Q: What is the starting point here, and how much should a reader trust what follows?
The target is a CdiI immunity protein domain-containing protein from Arthrobacter: MSVEWDAQQRDVVELVHSDGFQPWEVWVEYIAVAGNASEKAVADYIFGRGDLPQLERDLLDEGLKSLVEKEWDDQLPRFFQHVTRTNTGLEDR
The binder is an antibody Fv, with heavy chain HC and light chain LC: VH: QVQLVQSGAELKKPGSSVKVSCKASGYTSIYDIINWVKQAPGQGLEWIGRINLEGTYTHYNQDFKDKATLTVDKSTNTAYMELSSLRSEDTAVYYCARIQRRVLYDWGQGTLVTVSS VL: DIQMTQSPSTLSASVGDRVTITCKASENINKWLSWYQQKPGKAPKLLIYGASNLQTGVPSRFSGSGSGTDFTLTISSLQPDDFATYYCGQGYGSDNTFGQGTKVEVK

Folding the sequences together gives this model.
Amino acid sequence: MSVEWDAQQRDVVELVHSDGFQPWEVWVEYIAVAGNASEKAVADYIFGRGDLPQLERDLLDEGLKSLVEKEWDDQLPRFFQHVTRTNTGLEDR
Amino acid sequence: QVQLVQSGAELKKPGSSVKVSCKASGYTSIYDIINWVKQAPGQGLEWIGRINLEGTYTHYNQDFKDKATLTVDKSTNTAYMELSSLRSEDTAVYYCARIQRRVLYDWGQGTLVTVSS
Amino acid sequence: DIQMTQSPSTLSASVGDRVTITCKASENINKWLSWYQQKPGKAPKLLIYGASNLQTGVPSRFSGSGSGTDFTLTISSLQPDDFATYYCGQGYGSDNTFGQGTKVEVK
């Protein structure tokens, strides 16, 4: 793969593939938090084929957190610990 | 409900290569993710890597990065694992398995690869 | 790499016994731990996912517990069909890793 992914996208791609989430599962949770991108655009992003605007990436991270919380206990995976800090509305304090 | 059917046993000489197939059928998607697992005789399970059935993502166990190459033929929903420069320690049963919710849910029947001189 | 240490490696038991197998992770893996059963010549079969959730079709005598680093598989009353090798596997890290296995054999 010759494309360089930033840390946000790389972590999402890895989470989706290590968990085995289907794009429709991710997209449903993403639109529930007011995401505006199509299912195909989200699928392209989470499979590393495409890009999303920063706002949509942040909303997708929120949707993924919700999806994961439905599967797991109250302790978040390492990925979501990073995302939670980013999504507080303050960049790295 | 996904079924994974692997290719048959292989007898190979040292230095050669082998390509094991894993055909997915049933309720499949190009977004399904296939993992490969090695089990040497009398040993436990060792994860090799994963690939999606679209062929756009691979991730390898570092110990297998120079040994195994994962590919797919998405027109037939078939994942492949090629093992290169075969040595006696590559003798094992190799499984493919589909991951869901971080768990290897559906397993192929296994492919015995025997490397002997 | 997350190391999974399983014990015991071999366990001799009789039908009706309570069997306990432990699995220890080298770092906190939350509840991302699964248990597999394998019989000779067969692929592994999922028993427990998410540390404690019983897979569909698995008898209720199987149970799992634990979180973080210490996990346990329990068979409350061993049956003849339960003589097999058991593996724990973790799905927390980017690589999957397995315990070395516990063979449960006839006493």

A: Every structure and every outcome discussed here is computed; nothing was measured in an assay, so whether any of these designs really binds is unknown. Residues are numbered sequentially along each chain. In the starting model, HC does most of the work. Its Y31 rests against target P23 and F47, N52 hydrogen-bonds to target H17, and Y57 reaches target V13, E14 and H17. Three charged pairs surround this: HC R50 with target E14, HC E54 with target R49, and HC R101 with target E71. HC R102 also pairs with target D19. LC covers a neighbouring patch, where W32 lies on target W72 and P77.

Q: Start in CDR-H2 with HC N52→L / HC E54→W. N52 hydrogen-bonds to target H17 and also contacts F47, while E54 forms a salt bridge with target R49. What happens when both become hydrophobic?

A: The variant comes out behind in the prediction, and the starting design remains the running best. The model does not settle on a trustworthy placement for either new side chain. Leucine cannot hydrogen-bond through its side chain, so losing the link to H17 may contribute, but the pair cannot be separated.

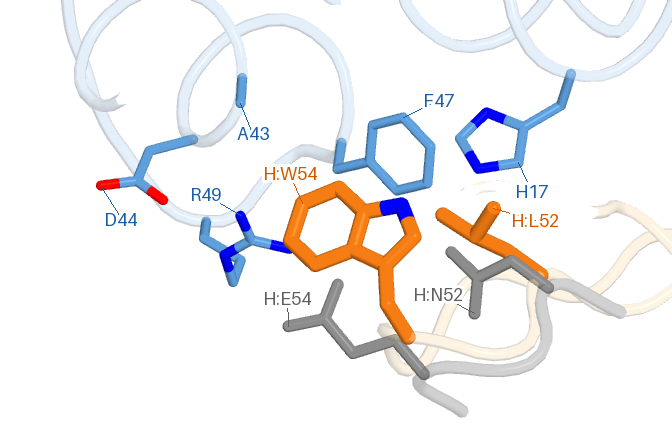
HC N52→L / HC E54→W near target H17, F47 and R49, with the old side chains in gray, the new ones in orange and the target's residues in blue. Here and below, any dashes link polar atoms that lie close in one sampled model; the description keeps to bonds found in a majority of the models.

Q: Next is HC Y27→N, at the start of CDR-H1. Y27 has no lasting contact with the target. Does a smaller, polar residue matter there?

A: Predicted affinity decreases, so Y27 stays. No reliable placement emerges for N27, and since the tyrosine was not touching the target, the contacts leave this result unexplained.

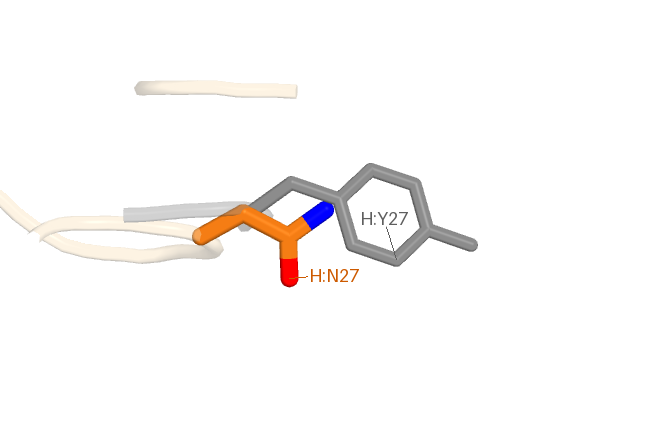
HC Y27→N, with no target residue close enough to be drawn.

Q: HC Y31→M then swaps an aromatic ring for a flexible, greasy chain. Y31 sits in CDR-H1 against target P23 and F47. Is greasiness enough?

A: Apparently not: the modelled interaction gets weaker, and the tyrosine is kept. M31 has no dependable pose. Methionine is hydrophobic but has no ring, which may be what this spot beside F47 misses.

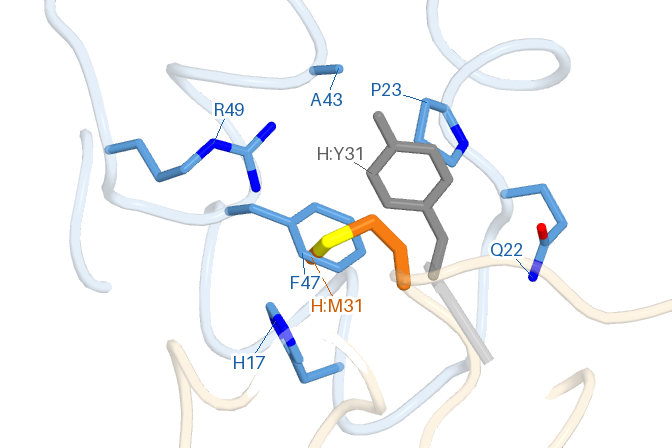
HC Y31→M near target P23 and F47.

Q: What about its neighbour, HC I30→L? I30 makes no steady contact with the target, and the two side chains are close in size and character.

A: The prediction barely separates the two, and I30 stays in the running best. L30 makes no steady contact either, which fits so mild a substitution.

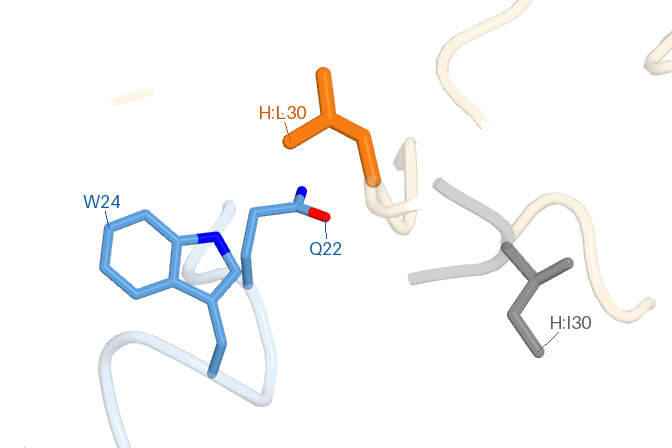
HC I30→L, with target Q22 and W24 drawn.

Q: Now one substitution on each chain: HC Y31→F / LC S94→L. Y31 touches target P23 and F47, and S94, in CDR-L3, touches target E14.

A: Predicted affinity is about level, so neither substitution is carried forward. F31 keeps both of the tyrosine's contacts, and L94 touches target F79 as well as E14. Meanwhile the salt bridge from HC R50 to E14 disappears. Phenylalanine preserves the ring, which may be why position 31 tolerates it.

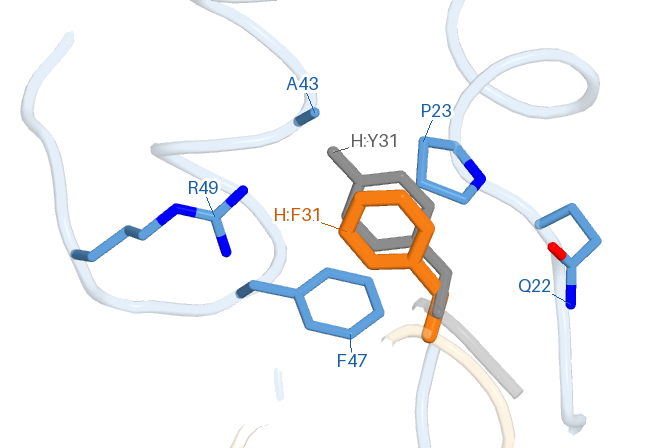
HC Y31→F, from the variant that also carries LC S94→L, near target P23 and F47.

Q: A larger set follows: HC D32→G / HC E54→D / HC R101→P / LC W32→Y. D32 hydrogen-bonds to target Q22, and E54 pairs with R49. R101 pairs with E71 and also links backbone to backbone with D19, while LC W32 lies on W72 and P77. What does the whole set do?

A: It comes out behind in the prediction, and all four original residues stay. None of the new residues is placed with confidence. Proline at 101 removes a positive charge that faced E71, a plausible loss, but nothing here isolates it from the other three substitutions.

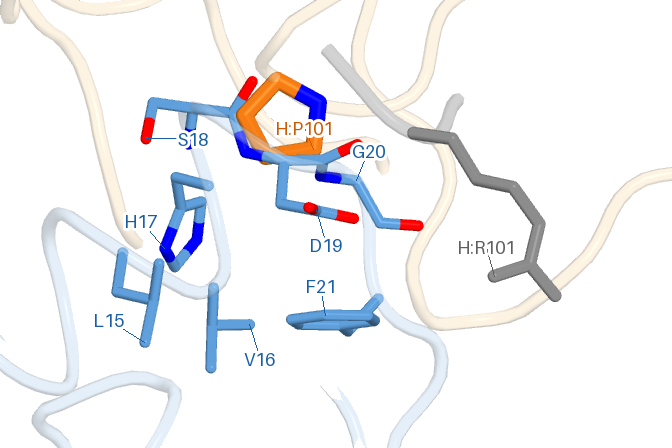
HC R101→P, from the four-substitution variant, near target D19 and G20.

Q: Back to position 54 with HC E54→F / HC Q100→V. E54 still has its salt bridge to target R49, and Q100, in CDR-H3, only grazes D19. Is giving up that charge a good trade?

A: In the prediction, yes: this variant comes out ahead and becomes the running best, carrying both substitutions. F54 now contacts target F47 as well as R49, while V100 makes only slight contact with D19 and G20. The binder also shifts, and HC T56 gains a hydrogen bond to the backbone of F47. An aromatic side chain facing F47 may repay the lost charge pair, though V100 could share the credit.

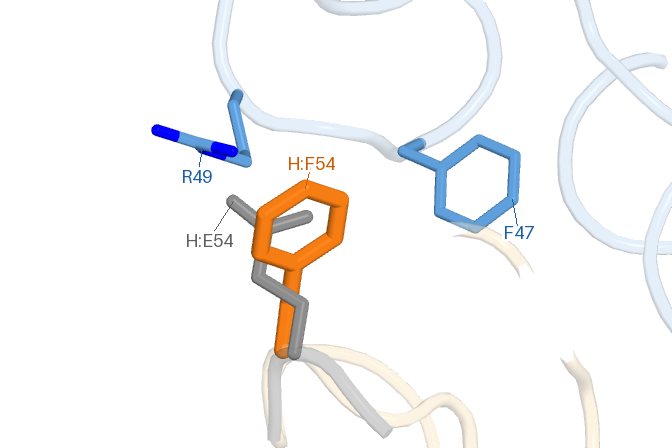
HC E54→F, from the variant that also carries HC Q100→V, near target F47 and R49.

Q: On that design, consider HC I33→L / LC G93→R. I33, in CDR-H1, packs against target H17, and G93, in CDR-L3, lies just within reach of S18.

A: Predicted affinity decreases sharply, and both original residues are retained. Neither new side chain has a confident position. Arginine is far bulkier than glycine and brings a charge, which may be disruptive, but I33→L could be equally responsible.

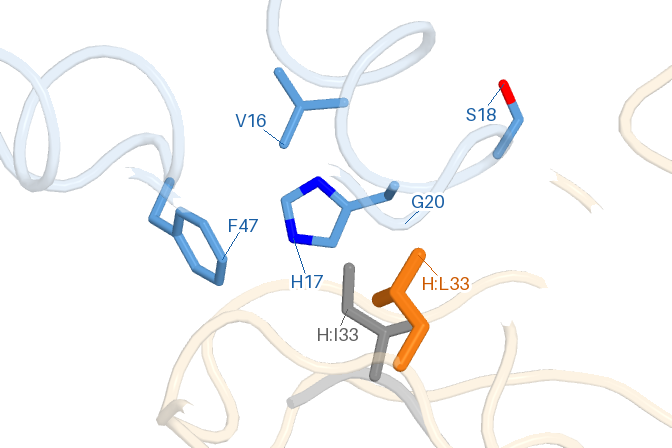
HC I33→L, from the variant that also carries LC G93→R, near target H17 and G20.

Q: Return to the light chain with LC S94→K alone. In the running best, S94 has no steady contact with the target. What does a long, positively charged residue do?

A: The modelled interaction gets stronger, and K94 joins the running best. It lies against target E14 and F79. The binder shifts again: HC I33 now reaches F47 and HC Y57 reaches W5, while hydrogen bonds from HC Y31 and D32 to Q22 are lost. Leucine touched the same two target residues earlier without a gain, albeit alongside another substitution, so lysine's positive charge near acidic E14 is a likely advantage.

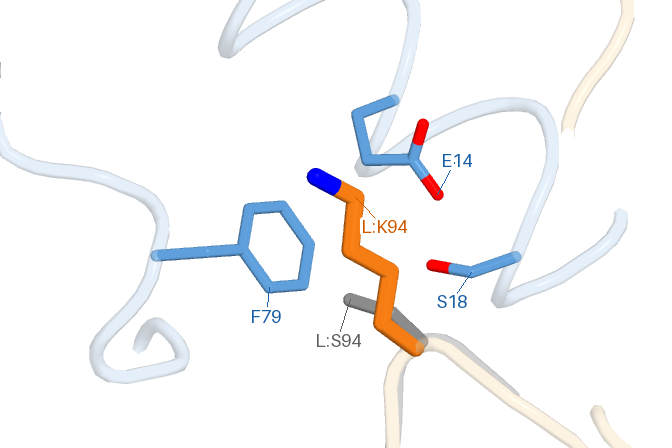
LC S94→K near target E14 and F79.

Q: HC T56→I comes next in CDR-H2. T56 hydrogen-bonds to the backbone of target F47 and touches R49. Would a greasier residue do better?

A: No, the variant comes out behind in the prediction, and T56 stays. I56 still touches R49 and adds W5, yet isoleucine's side chain cannot hydrogen-bond. The lost link to F47 probably outweighs the added contact.

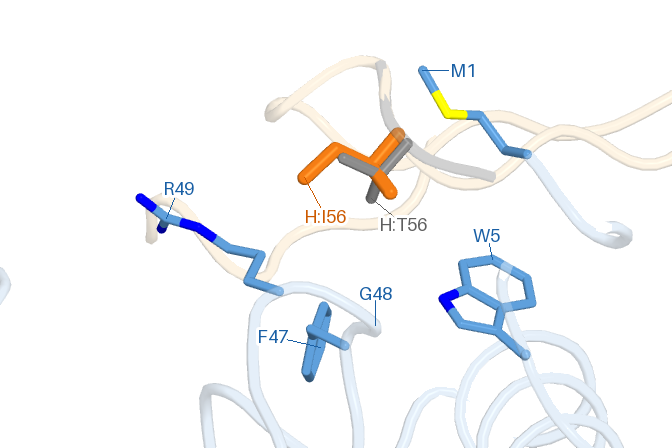
HC T56→I near target W5, F47 and R49.

Q: Then HC Y31→W tests a larger ring. In the running best, Y31 touches target P23, A43 and F47.

A: Predicted affinity is essentially unchanged, so Y31 remains. W31 holds the same three contacts, although the salt bridge from HC R50 to E14 is lost again. As with phenylalanine, keeping an aromatic ring seems to be enough to hold the prediction level.

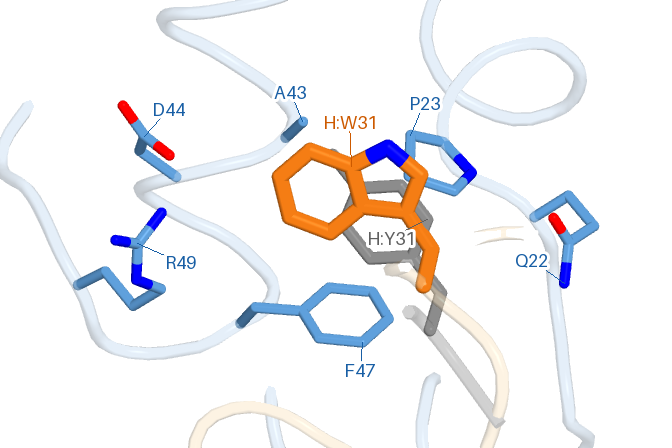
HC Y31→W near target P23, A43 and F47.

Q: What if a ring is removed from LC instead? LC Y92→A trims a CDR-L3 tyrosine that rests against target D74.

A: The two designs are predicted to be nearly equal, and Y92 is kept. A92 has no steady contact, as its small side chain would suggest. New contacts elsewhere, including LC K31 on target W72, may offset that loss.

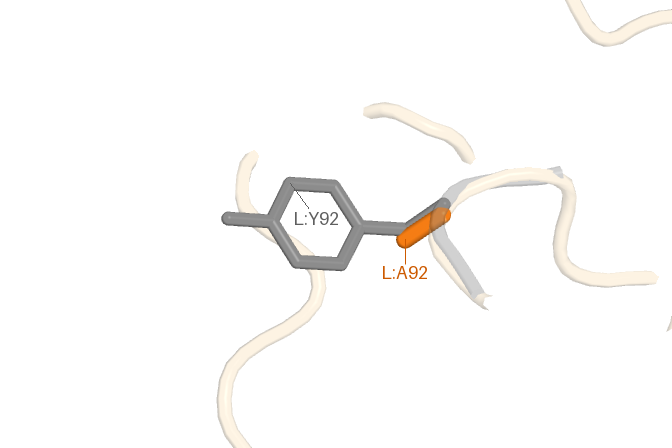
LC Y92→A, with no target residue close enough to be drawn.

Q: HC I30→L can now be asked again on the running best, which carries F54, V100 and K94. I30 still has no steady contact.

A: This time the variant comes out ahead in the prediction, and L30 is carried forward. L30 itself still touches nothing steadily. With a shift in pose, HC Y31 regains its backbone hydrogen bond to Q22, and LC K31 engages W72. Those changes accompany the gain, but the contacts do not show how L30 would cause them.

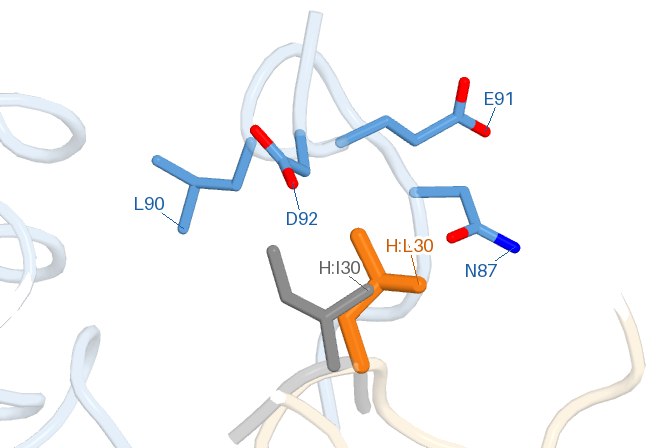
HC I30→L, with target N87, L90 and E91 among the residues drawn.

Q: Consider two tyrosines at once, HC Y31→D / HC Y57→R. Y31 touches target P23, A43 and F47, while Y57 touches V13, E14 and H17 and hydrogen-bonds to E14.

A: The modelled interaction gets much weaker, and both tyrosines stay. Neither D31 nor R57 has a convincing placement. Aspartate brings a charge and no ring to the greasy surroundings of position 31, a plausible problem, but the share due to R57 is unknown.

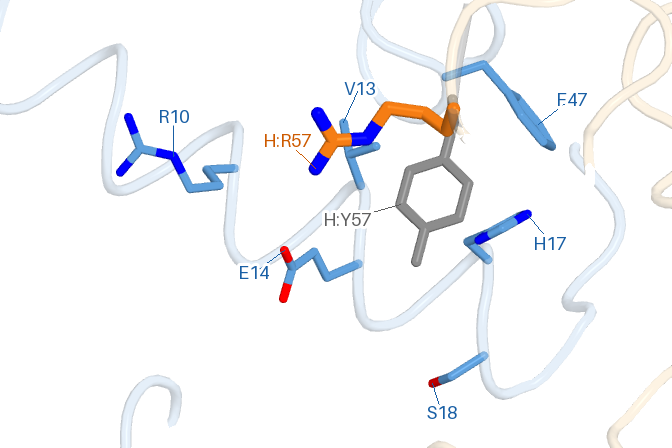
HC Y57→R, from the variant that also carries HC Y31→D, near target V13, E14 and H17.

Q: Four substitutions come together next: HC Y27→N / HC S29→G / LC W32→F / LC G93→S. Y27 only grazes target T86, S29 hydrogen-bonds to Q22, LC W32 lies on E71, and LC G93 has no steady contact.

A: Together they come out ahead in the prediction, and all four enter the running best. N27 now touches target T88, and F32 contacts both E71 and W72. HC Y31 gains a hydrogen bond to D44 and a contact with L90. G29 loses the link to Q22, and S93 touches nothing steadily. F32 keeps an aromatic ring beside W72, which may help, but no single substitution can be credited. N27 in particular fell behind when tried alone on the starting design.

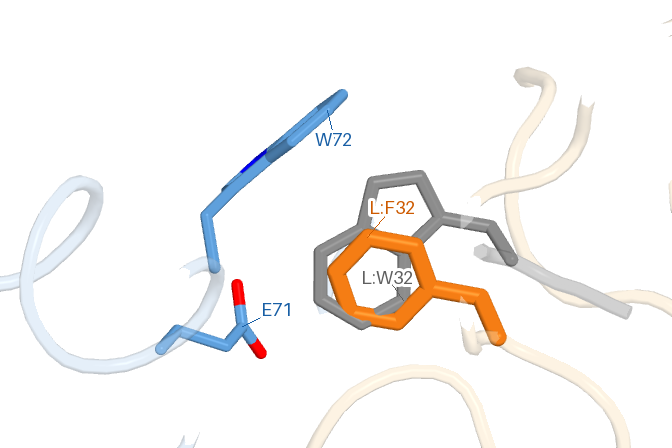
LC W32→F, from the four-substitution variant, near target E71 and W72.

Q: Finally, HC R50→A / HC N52→S trims two CDR-H2 side chains. R50 now only brushes target H17 and S18, while N52 hydrogen-bonds to H17 and contacts F47.

A: Predicted affinity falls steeply, and neither substitution is kept. S52 retains its predecessor's contacts, whereas A50 has none that last. HC Y57 loses its hydrogen bond to E14, and LC K94 no longer touches E14. Removing arginine's size and charge may matter, but R50's slight contacts do not account for so large a drop.

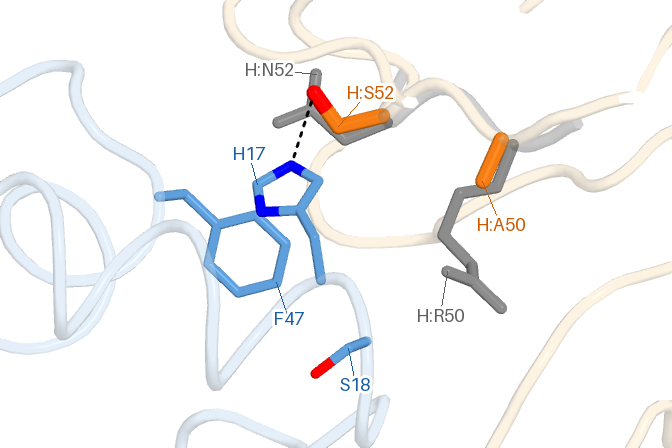
HC R50→A / HC N52→S near target H17, S18 and F47.

Q: Which design finishes as the overall best?

A: It is the one carrying HC Y27→N, S29→G, I30→L, E54→F and Q100→V, with LC W32→F, G93→S and S94→K. It is predicted to be far better than the start.
The final binder: VH: QVQLVQSGAELKKPGSSVKVSCKASGNTGLYDIINWVKQAPGQGLEWIGRINLFGTYTHYNQDFKDKATLTVDKSTNTAYMELSSLRSEDTAVYYCARIVRRVLYDWGQGTLVTVSS VL: DIQMTQSPSTLSASVGDRVTITCKASENINKFLSWYQQKPGKAPKLLIYGASNLQTGVPSRFSGSGSGTDFTLTISSLQPDDFATYYCGQGYSKDNTFGQGTKVEVK

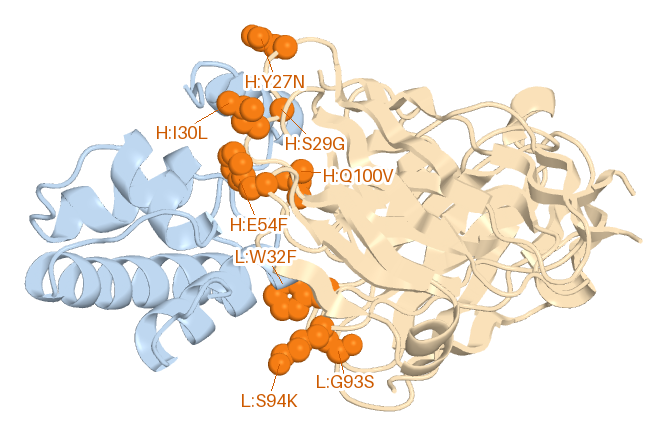
The whole final complex, with the target in pale blue, the binder in pale orange and the side chains that differ from the start as orange spheres.

Q: So what does this target want from a binder?

A: The predictions favor an aromatic residue at HC 31, against P23, A43 and F47: phenylalanine and tryptophan hold level, methionine falls behind, and aspartate appears only in a pair that fares much worse. At HC 54 they favor phenylalanine facing F47, though it arrived with V100, and tryptophan failed alongside N52→L. HC T56 should keep its hydrogen bond to the backbone of F47.

HC N52 and Y57 connect with H17 and E14, and both are best left alone, although their substitutions were tested only in combinations. The same caution covers HC I33 and R50. R50's salt bridge to E14 can vanish without a clear cost, yet the pair that removes R50 does badly.

On LC, the predictions favor a positive charge at 94 beside E14, and aromatic F32 near E71 and W72 is compatible with the best design. Y92 looks less critical. HC R101 and R102 face acidic residues, including E25, D19 and E71, so keeping their positive charge is sensible, though only R101 was changed, and only within a group. The main things to avoid are losing the ring at HC 31, losing the hydrogen bond from HC 56, and assuming that a substitution will behave the same in every background: HC I30→L was neutral at first and favorable later.